# Reading a minibinder interface on interleukin-1

The target was interleukin-1 from placental mammals, a cytokine that promotes inflammation. Its binding site combined strands and loops, mixing aromatic side chains with polar groups and exposed backbone. A 93-residue minibinder met this surface mainly through its own strands. All structures and binding effects described here were computed rather than measured.

Target sequence: MIGKKPRNLTHGPPSTQHISAGEWGSGGGGGGEDNGGEALPSQLNPKTGKVNDLNQQVWALQGQTLVAVPQRAHVAPVTVTVITCKYPEALEQGKGDPIYLGIQNPEMCLFCKDVGGQPTLQLKEENIMELYYQDKPMKPFLFYRAKTGRTSTLESVAFPGWFIASSQEGQPIFLTSDLGTLYNTAFDLNIND

Starting binder: MKYIEYKSPDGEGYIQIAESETEDYKVRSVLMKAGDNPKLVQYNVKTKKFVMQGEDEALTLEEFLKEEPFKEVLEKLKEEGLLDILLKIILEE

Backbone model:
């Protein structure tokens, strides 16, 4: 395992390009090993879209919390961002595509953290592409997207068995391990290329 | 327990409780409404702590009962006869 070098916490990645293939310039595909966050060709961007739950609710940002609400004239649904982790072989197989999941305006990423002895879903100011270019899967920020028909479930990679869920109107989305009928864990991710 | 719901007679107040259990975690998610501002809190049955979505602090029972943001909704639930029911269910071992 590498990834020992801390990321530069100032604005954006360094301007230095890092091209890697094989031992010297290989390994991390298009990303550099110790300087993830380098500027890359402008054509690689996360996919964007909107999310609906099975109750016709959209995700919206209230303060620093994502909530599920019905679409109304005064509601501004968040635009989500998605990009698939490039290290699926380092993760559990058969659970769907491991994705990073974020929002725009403000730019933030969803992640999972143990608080008070339980998994919680949180938002962090973070550039999703900087996560993508790390030299390892950043498990707290990853979700297995498993498709069943038109909808998907989103299972935490860091907390197996815990899924993103919505409940009643206006409530925060959160993590649950109960796949019963009370909370909705199936979402229509309307992702545009 | 998978899901429990109690409503006040006029439907304005309610509690909804669901339990999630995995090998490492046993958690009760509680949606509480009395008045206009529903609140979601999660209670870990093993650690006996309450956690709000998005917060980095866990609360003891005393803190949950006496501090914002839950104090107002819990007082209203008590007036509607739902608080004792909530506490009996959520604190059950």
């Amino acid at each position: 395992m590498i990834g020992k070098k801390p990321r530069n916490l100032t604005h954006g990645p360094p301007s230095t390009q890092h091209i890697s293939a094989g031992e010297w310039g290989s390994g991390g595909g298009g990303g550099g090993e110790d300087n993830g966050g380098e500027a890359l060709p402008s054509q690689l961007n996360p996919k964007t879209g909107k999310v609906n739950d099975l109750n016709q609710q959209v995700w919206a940002l209230q303060g620093q919390t994502l909530v599920a609400v019905p679409q109304r004239a005064h509601v501004a649904p968040v635009t989500v961002t998605v990009i698939t982790c490039k290290y699926p072989e380092a993760l559990e197989q058969g659970k769907g595509d491991p994705i990073y999941l974020g929002i725009q305006n403000p730019e933030m990423c969803l992640f999972c953290k143990d608080v008070g002895g339980q998994p919680t879903l949180q938002l962090k100011e973070e550039n999703i592409m900087e996560l993508y270019y790390q030299d390892k899967p950043m498990k707290p920020f990853l979700f297995y997207r498993a498709k069943t028909g038109r909808t998907s479930t989103l299972e935490s990679v860091a907390f197996p068995g815990w899924f993103i869920a919505s409940s009643q109107e206006g409530q925060p989305i959160f993590l649950t391990s109960d796949l019963g009928t009370l909370y909705n864990t199936a979402f229509d991710l309307n992702i545009n290329d | 327990m998978k899901y429990i719901e109690y409503k006040s007679p006029d439907g304005e107040g309610y509690i909804q409780i669901a339990e999630s259990e995995t090998e490492d975690y046993k958690v009760r998610s509680v949606l509480m409404k009395a008045g206009d501002n529903p609140k979601l809190v999660q209670y870990n049955v093993k650690t006996k702590k309450f956690v709000m979505q998005g917060e980095d602090e866990a609360l003891t029972l005393e803190e949950f009962l006496k501090e914002e943001p839950f104090k107002e909704v819990l007082e209203k639930l008590k007036e509607e006869g739902l608080l004792d029911i909530l506490l009996k269910i959520i604190l059950e071992e």

Each step made substitutions in the working design, meaning the highest-ranked binder up to that point.

## Step 1: E19L, Y25K, S29D and Q42K

Compared with the start, E19L, Y25K, S29D and Q42K together produced far looser predicted binding. Binder Y25 had hydrogen-bonded to target D114 and nestled against P119, F159 and W162, while binder Q42 had bonded to target Q118 and the L175 backbone. Binder S29 had touched target Y183, and E19 was peripheral. New charges may have suited these close contacts poorly, but no reliable pose emerged.

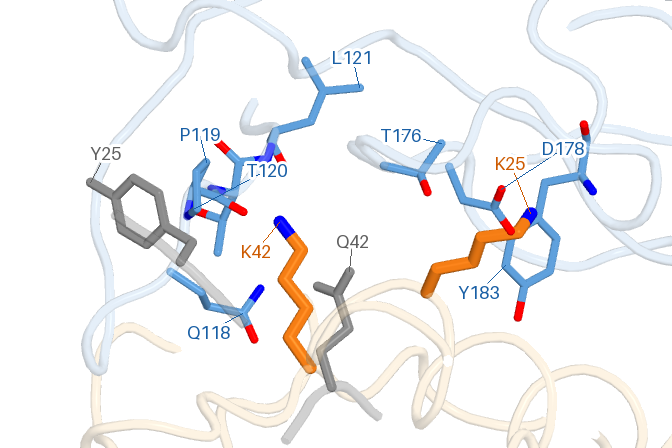
Y25K and Q42K overlaid on the earlier pose near target Q118, P119 and Y183, with old side chains gray, new ones orange and target residues blue. The close-ups each come from a single predicted structure, whose polar contacts are dashed; the description keeps to bonds found in a majority of the models.

## Step 2: V51I

Placed in the working design, V51I shifted predicted binding unfavorably. The valine, on strand 5, had rested against target V115 and Q118. Isoleucine's extra carbon may have crowded them, although the variant could not be placed with confidence.

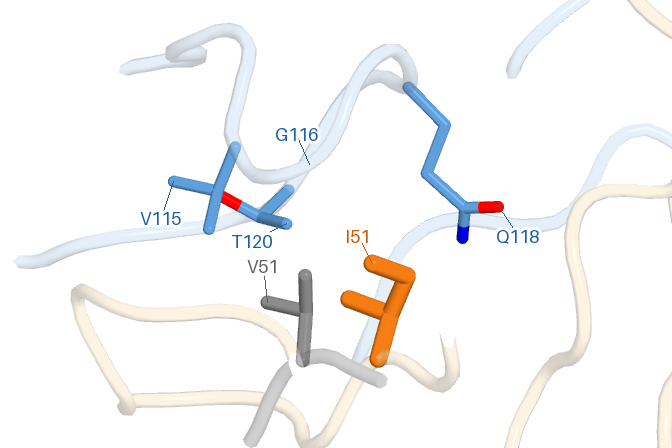
V51I beside target V115, Q118 and T120.

## Step 3: Q16H, A18Y, V27M and E55I

Against Q16H, A18Y, V27M and E55I, the working design remained the better predicted binder. Binder A18 had fitted against target L182 and Y183, and binder V27 against target Q118 and W162, so larger residues may have lacked room. Binder Q16 had scarcely reached the target, and E55 had bonded through its backbone. Without a dependable pose, the cause stayed open.

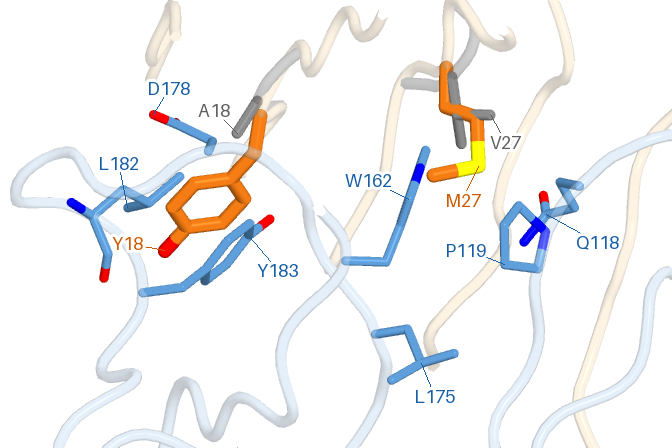
A18Y and V27M overlaid on the earlier pose near target Q118, W162, L182 and Y183.

## Step 4: K49L

K49L produced tighter predicted binding than the working design and was carried forward. On strand 5, lysine had only grazed target G116, whereas leucine settled against it. Glycine leaves its backbone accessible, and a nonpolar side chain plausibly covered it better than a flexible, charged one. Elsewhere, binder S20 lost its hydrogen bond to the target S177 backbone.

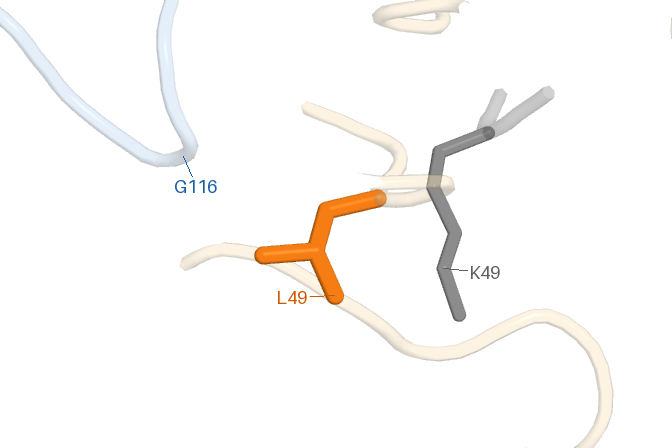
K49L beside target G116.

## Step 5: Q53I

Introducing Q53I moved predicted binding in an unfavorable direction. Both residues at this loop position lay against target P172 and F174, but isoleucine gave up contact with target T120 and a hydrogen bond to the L121 backbone. Greater hydrophobicity apparently did not repay those losses.

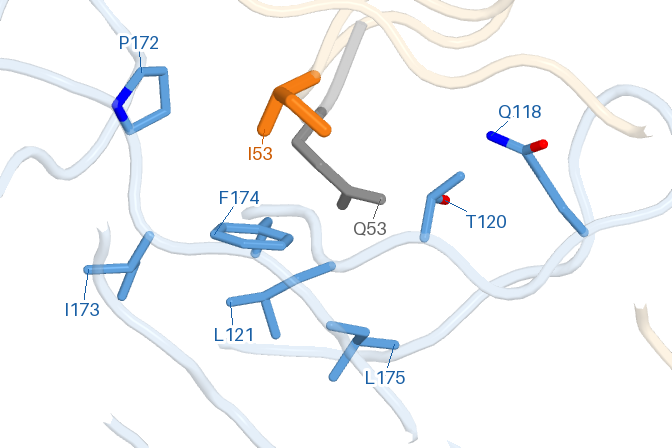
Q53I among target T120, L121, P172 and F174.

## Step 6: S20E, Y25E, S29A and N44L

The working design was predicted to bind far better than a variant with S20E, Y25E, S29A and N44L. Binder S20 had hydrogen-bonded to target T176, S177 and D178, and binder N44 to the target G117 backbone, which leucine's side chain cannot do. Alanine shortened the residue facing target Y183. The glutamates may have repelled target D178 and D114, but no trustworthy pose was available to check.

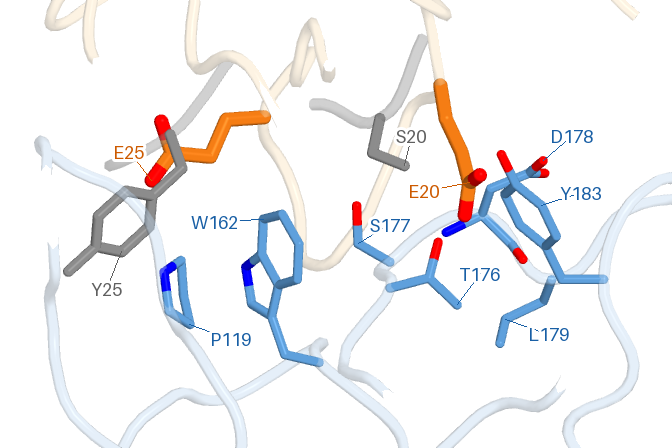
Y25E and S20E overlaid on the earlier pose near target P119, W162, S177 and D178.

## Step 7: Q42N and E67H

Relative to the working design, Q42N with E67H gave looser modelled binding. On strand 4, the shorter asparagine lost glutamine's hydrogen bonds to target Q118 and the L175 backbone, suggesting insufficient reach. E67H also removed a salt bridge to target K4, so either substitution could have been responsible. Contacts gained by binder S20, Q53 and D56 apparently did not compensate.

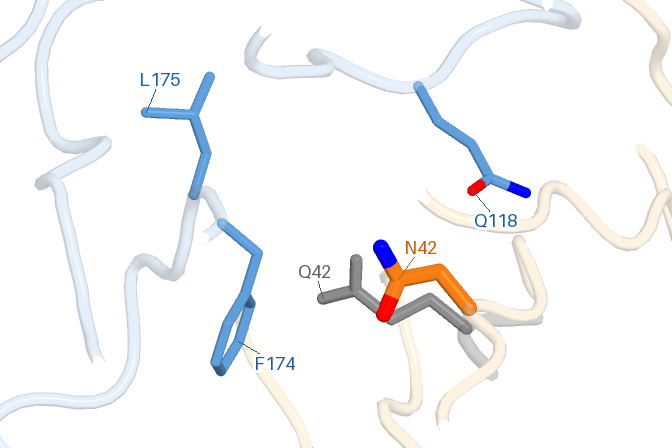
Q42N near target Q118, F174 and L175.

## Step 8: S20Y, K39L, N44G and L49G

Adding S20Y, K39L, N44G and L49G shifted predicted binding sharply for the worse. The glycines abandoned contacts with target G116 and G117, and the binder adopted a different pose, with its Y20 against target L61 and P106 and its L39 against target R72. Tyrosine may have been too bulky for serine's polar niche.

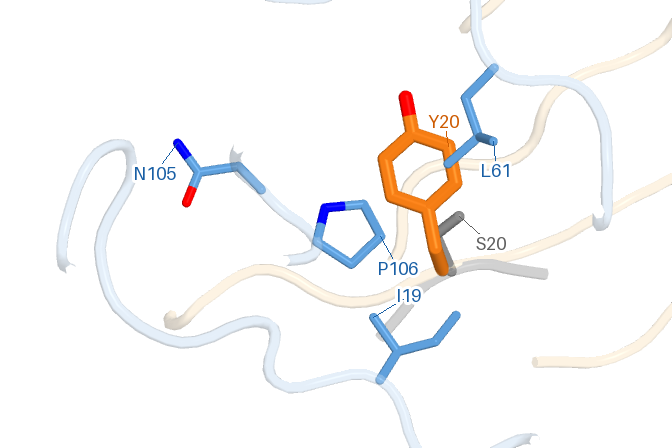
S20Y near target L61 and P106, with the old binder overlaid on the new pose.

## Step 9: S29Q and Q53P

With S29Q and Q53P, the variant far outperformed the working design in predicted binding and replaced it. On strand 3, serine had touched only target Y183. Glutamine also reached target F174 and T176, hydrogen-bonding to T176 and the L175 backbone, while binder Q42 lost its own bond to that backbone.

Proline kept the same target partners as isoleucine in step 5, P172 and F174. The new contacts made S29Q an appealing explanation, but proline may have helped by stiffening the loop, and neither was tested alone.

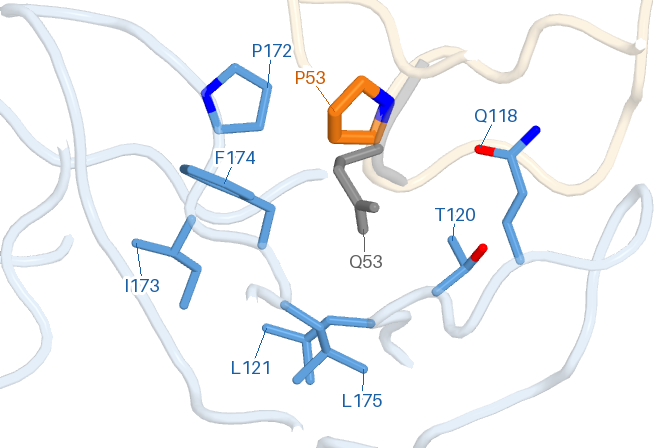
Q53P among target T120, L121, P172 and F174.

## Step 10: L31G

L31G gave far looser predicted binding than the working design. The leucine had leaned on target Q168 and Q171, and without it no convincing pose was found. Glycine probably sacrificed that packing and may also have destabilized strand 3.

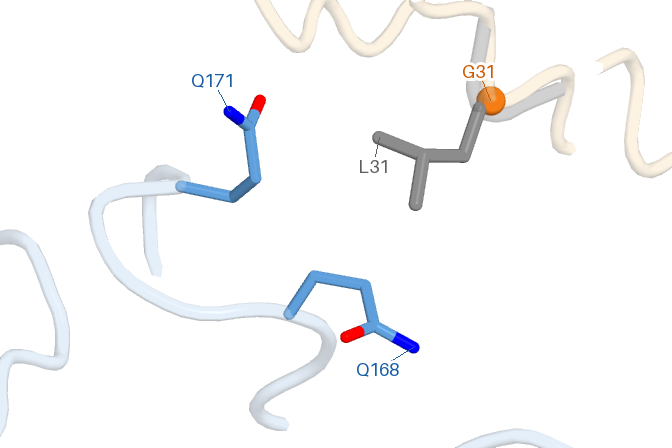
L31G overlaid on the earlier pose beside target Q168 and Q171.

## Step 11: E21Y and A58N

In the working design, E21Y and A58N caused a large unfavorable shift in predicted binding. Binder E21 had bonded to target S177 through its backbone, and binder A58 had merely brushed target V115 and G116. These contacts did not explain the drop, and the variant's placement was uncertain.

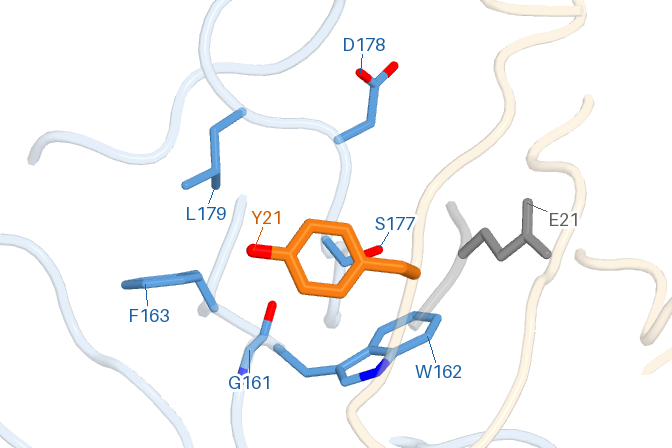
E21Y overlaid on the earlier pose near target W162, S177 and D178.

## Step 12: Y3T, E21W, P38V and Y43W

Once Y3T, E21W, P38V and Y43W were made, the working design was surpassed in predicted binding, and all four were kept. Binder V38 added packing against target Q171 while retaining the backbone hydrogen bond. Binder T3 still touched target L182, W21 kept the backbone bond to target S177, and W43 remained marginal.

Neighboring contacts shifted too: binder Q42 gained a bond to the target P119 backbone, while binder S20 lost one to target D178. No single substitution could be credited, though position 21 evidently could accommodate an aromatic residue.

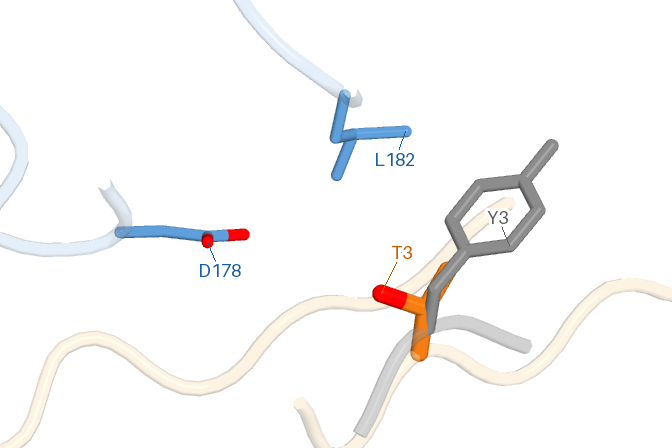
Y3T near target D178 and L182.

## Step 13: A18P, V27I, Q29F and E68P

Together, A18P, V27I, Q29F and E68P produced much looser computed binding than the working design. Phenylalanine could not supply glutamine's hydrogen bonds to target L175 and T176, and proline may have distorted strand 2. V27I added bulk beside target W162, while binder E68 had been peripheral. With no reliable pose, these explanations remained tentative.

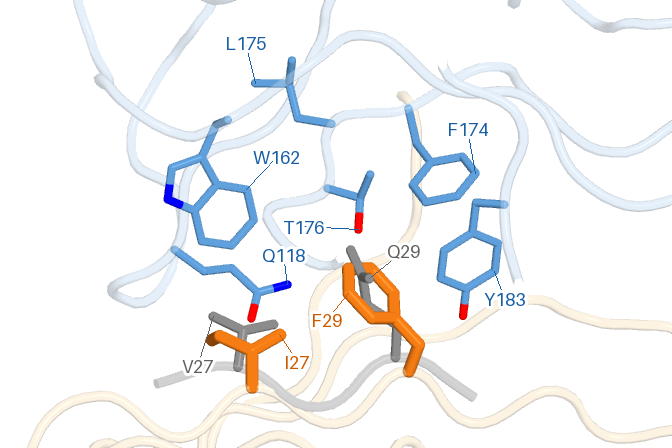
Q29F and V27I near target Q118, W162, F174, L175 and T176.

## Step 14: T3I, Y25F, V27I and L31F

Placing T3I, Y25F, V27I and L31F in the working design greatly weakened predicted binding. Binder F25 retained most ring contacts but lacked the hydroxyl that had bonded to target D114. Binder I3 lost target L182, F31 lost target Q171, and I27 kept valine's partners. The missing hydroxyl was one plausible cause among several.

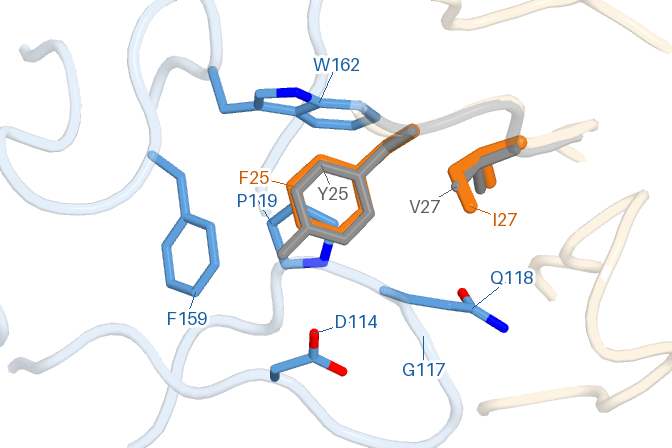
Y25F and V27I near target D114, Q118, F159 and W162.

## Step 15: D56S

With D56S, the variant roughly matched the working design in predicted binding and was not adopted. The binder loop lost its salt bridge to target K113 and a backbone bond to target Q122, while binder G54 gained one to target T65. That exchange may have balanced out, or the salt bridge may have contributed little.

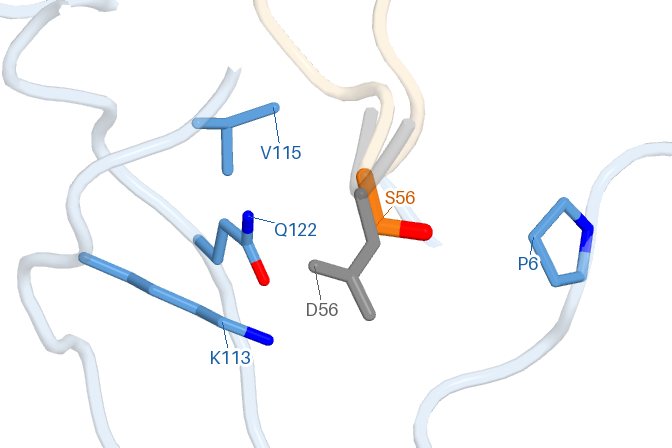
D56S near target K113, V115 and Q122.

## The final design and what the target wants

The best design came from step 12 and was predicted to bind far better than the start. It carried Y3T, E21W, S29Q, P38V, Y43W, K49L and Q53P.

Final binder: MKTIEYKSPDGEGYIQIAESWTEDYKVRQVLMKAGDNVKLVQWNVKTKLFVMPGEDEALTLEEFLKEEPFKEVLEKLKEEGLLDILLKIILEE

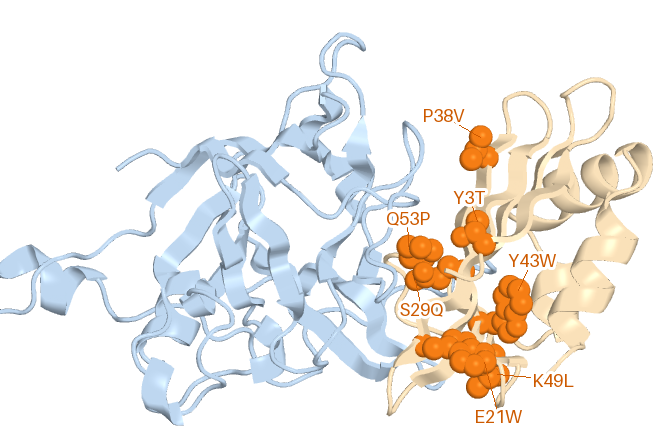
The final complex, with the target pale blue, the binder pale orange and side chains differing from the start as orange spheres.

The predictions favored strands that paired close packing with well-placed hydrogen bonds. At the center, binder Y25 offered a ring to target F159 and W162 and a hydroxyl to D114. Glutamines at binder positions 29 and 42 reached target T176 and Q118, flanked by the binder's smaller polar S20 and N44. Most of these preferences rested on grouped substitutions.

Single substitutions supported leucine at binder position 31 against target Q168 and Q171, leucine at 49 against target G116, and valine over isoleucine at 51. Position 53 favored glutamine over isoleucine, with proline doing well alongside S29Q. The predictions argued against combinations that put charges into the central contacts, bulky rings in place of binder A18 or S20, or glycine or proline in the middle of the contacting strands.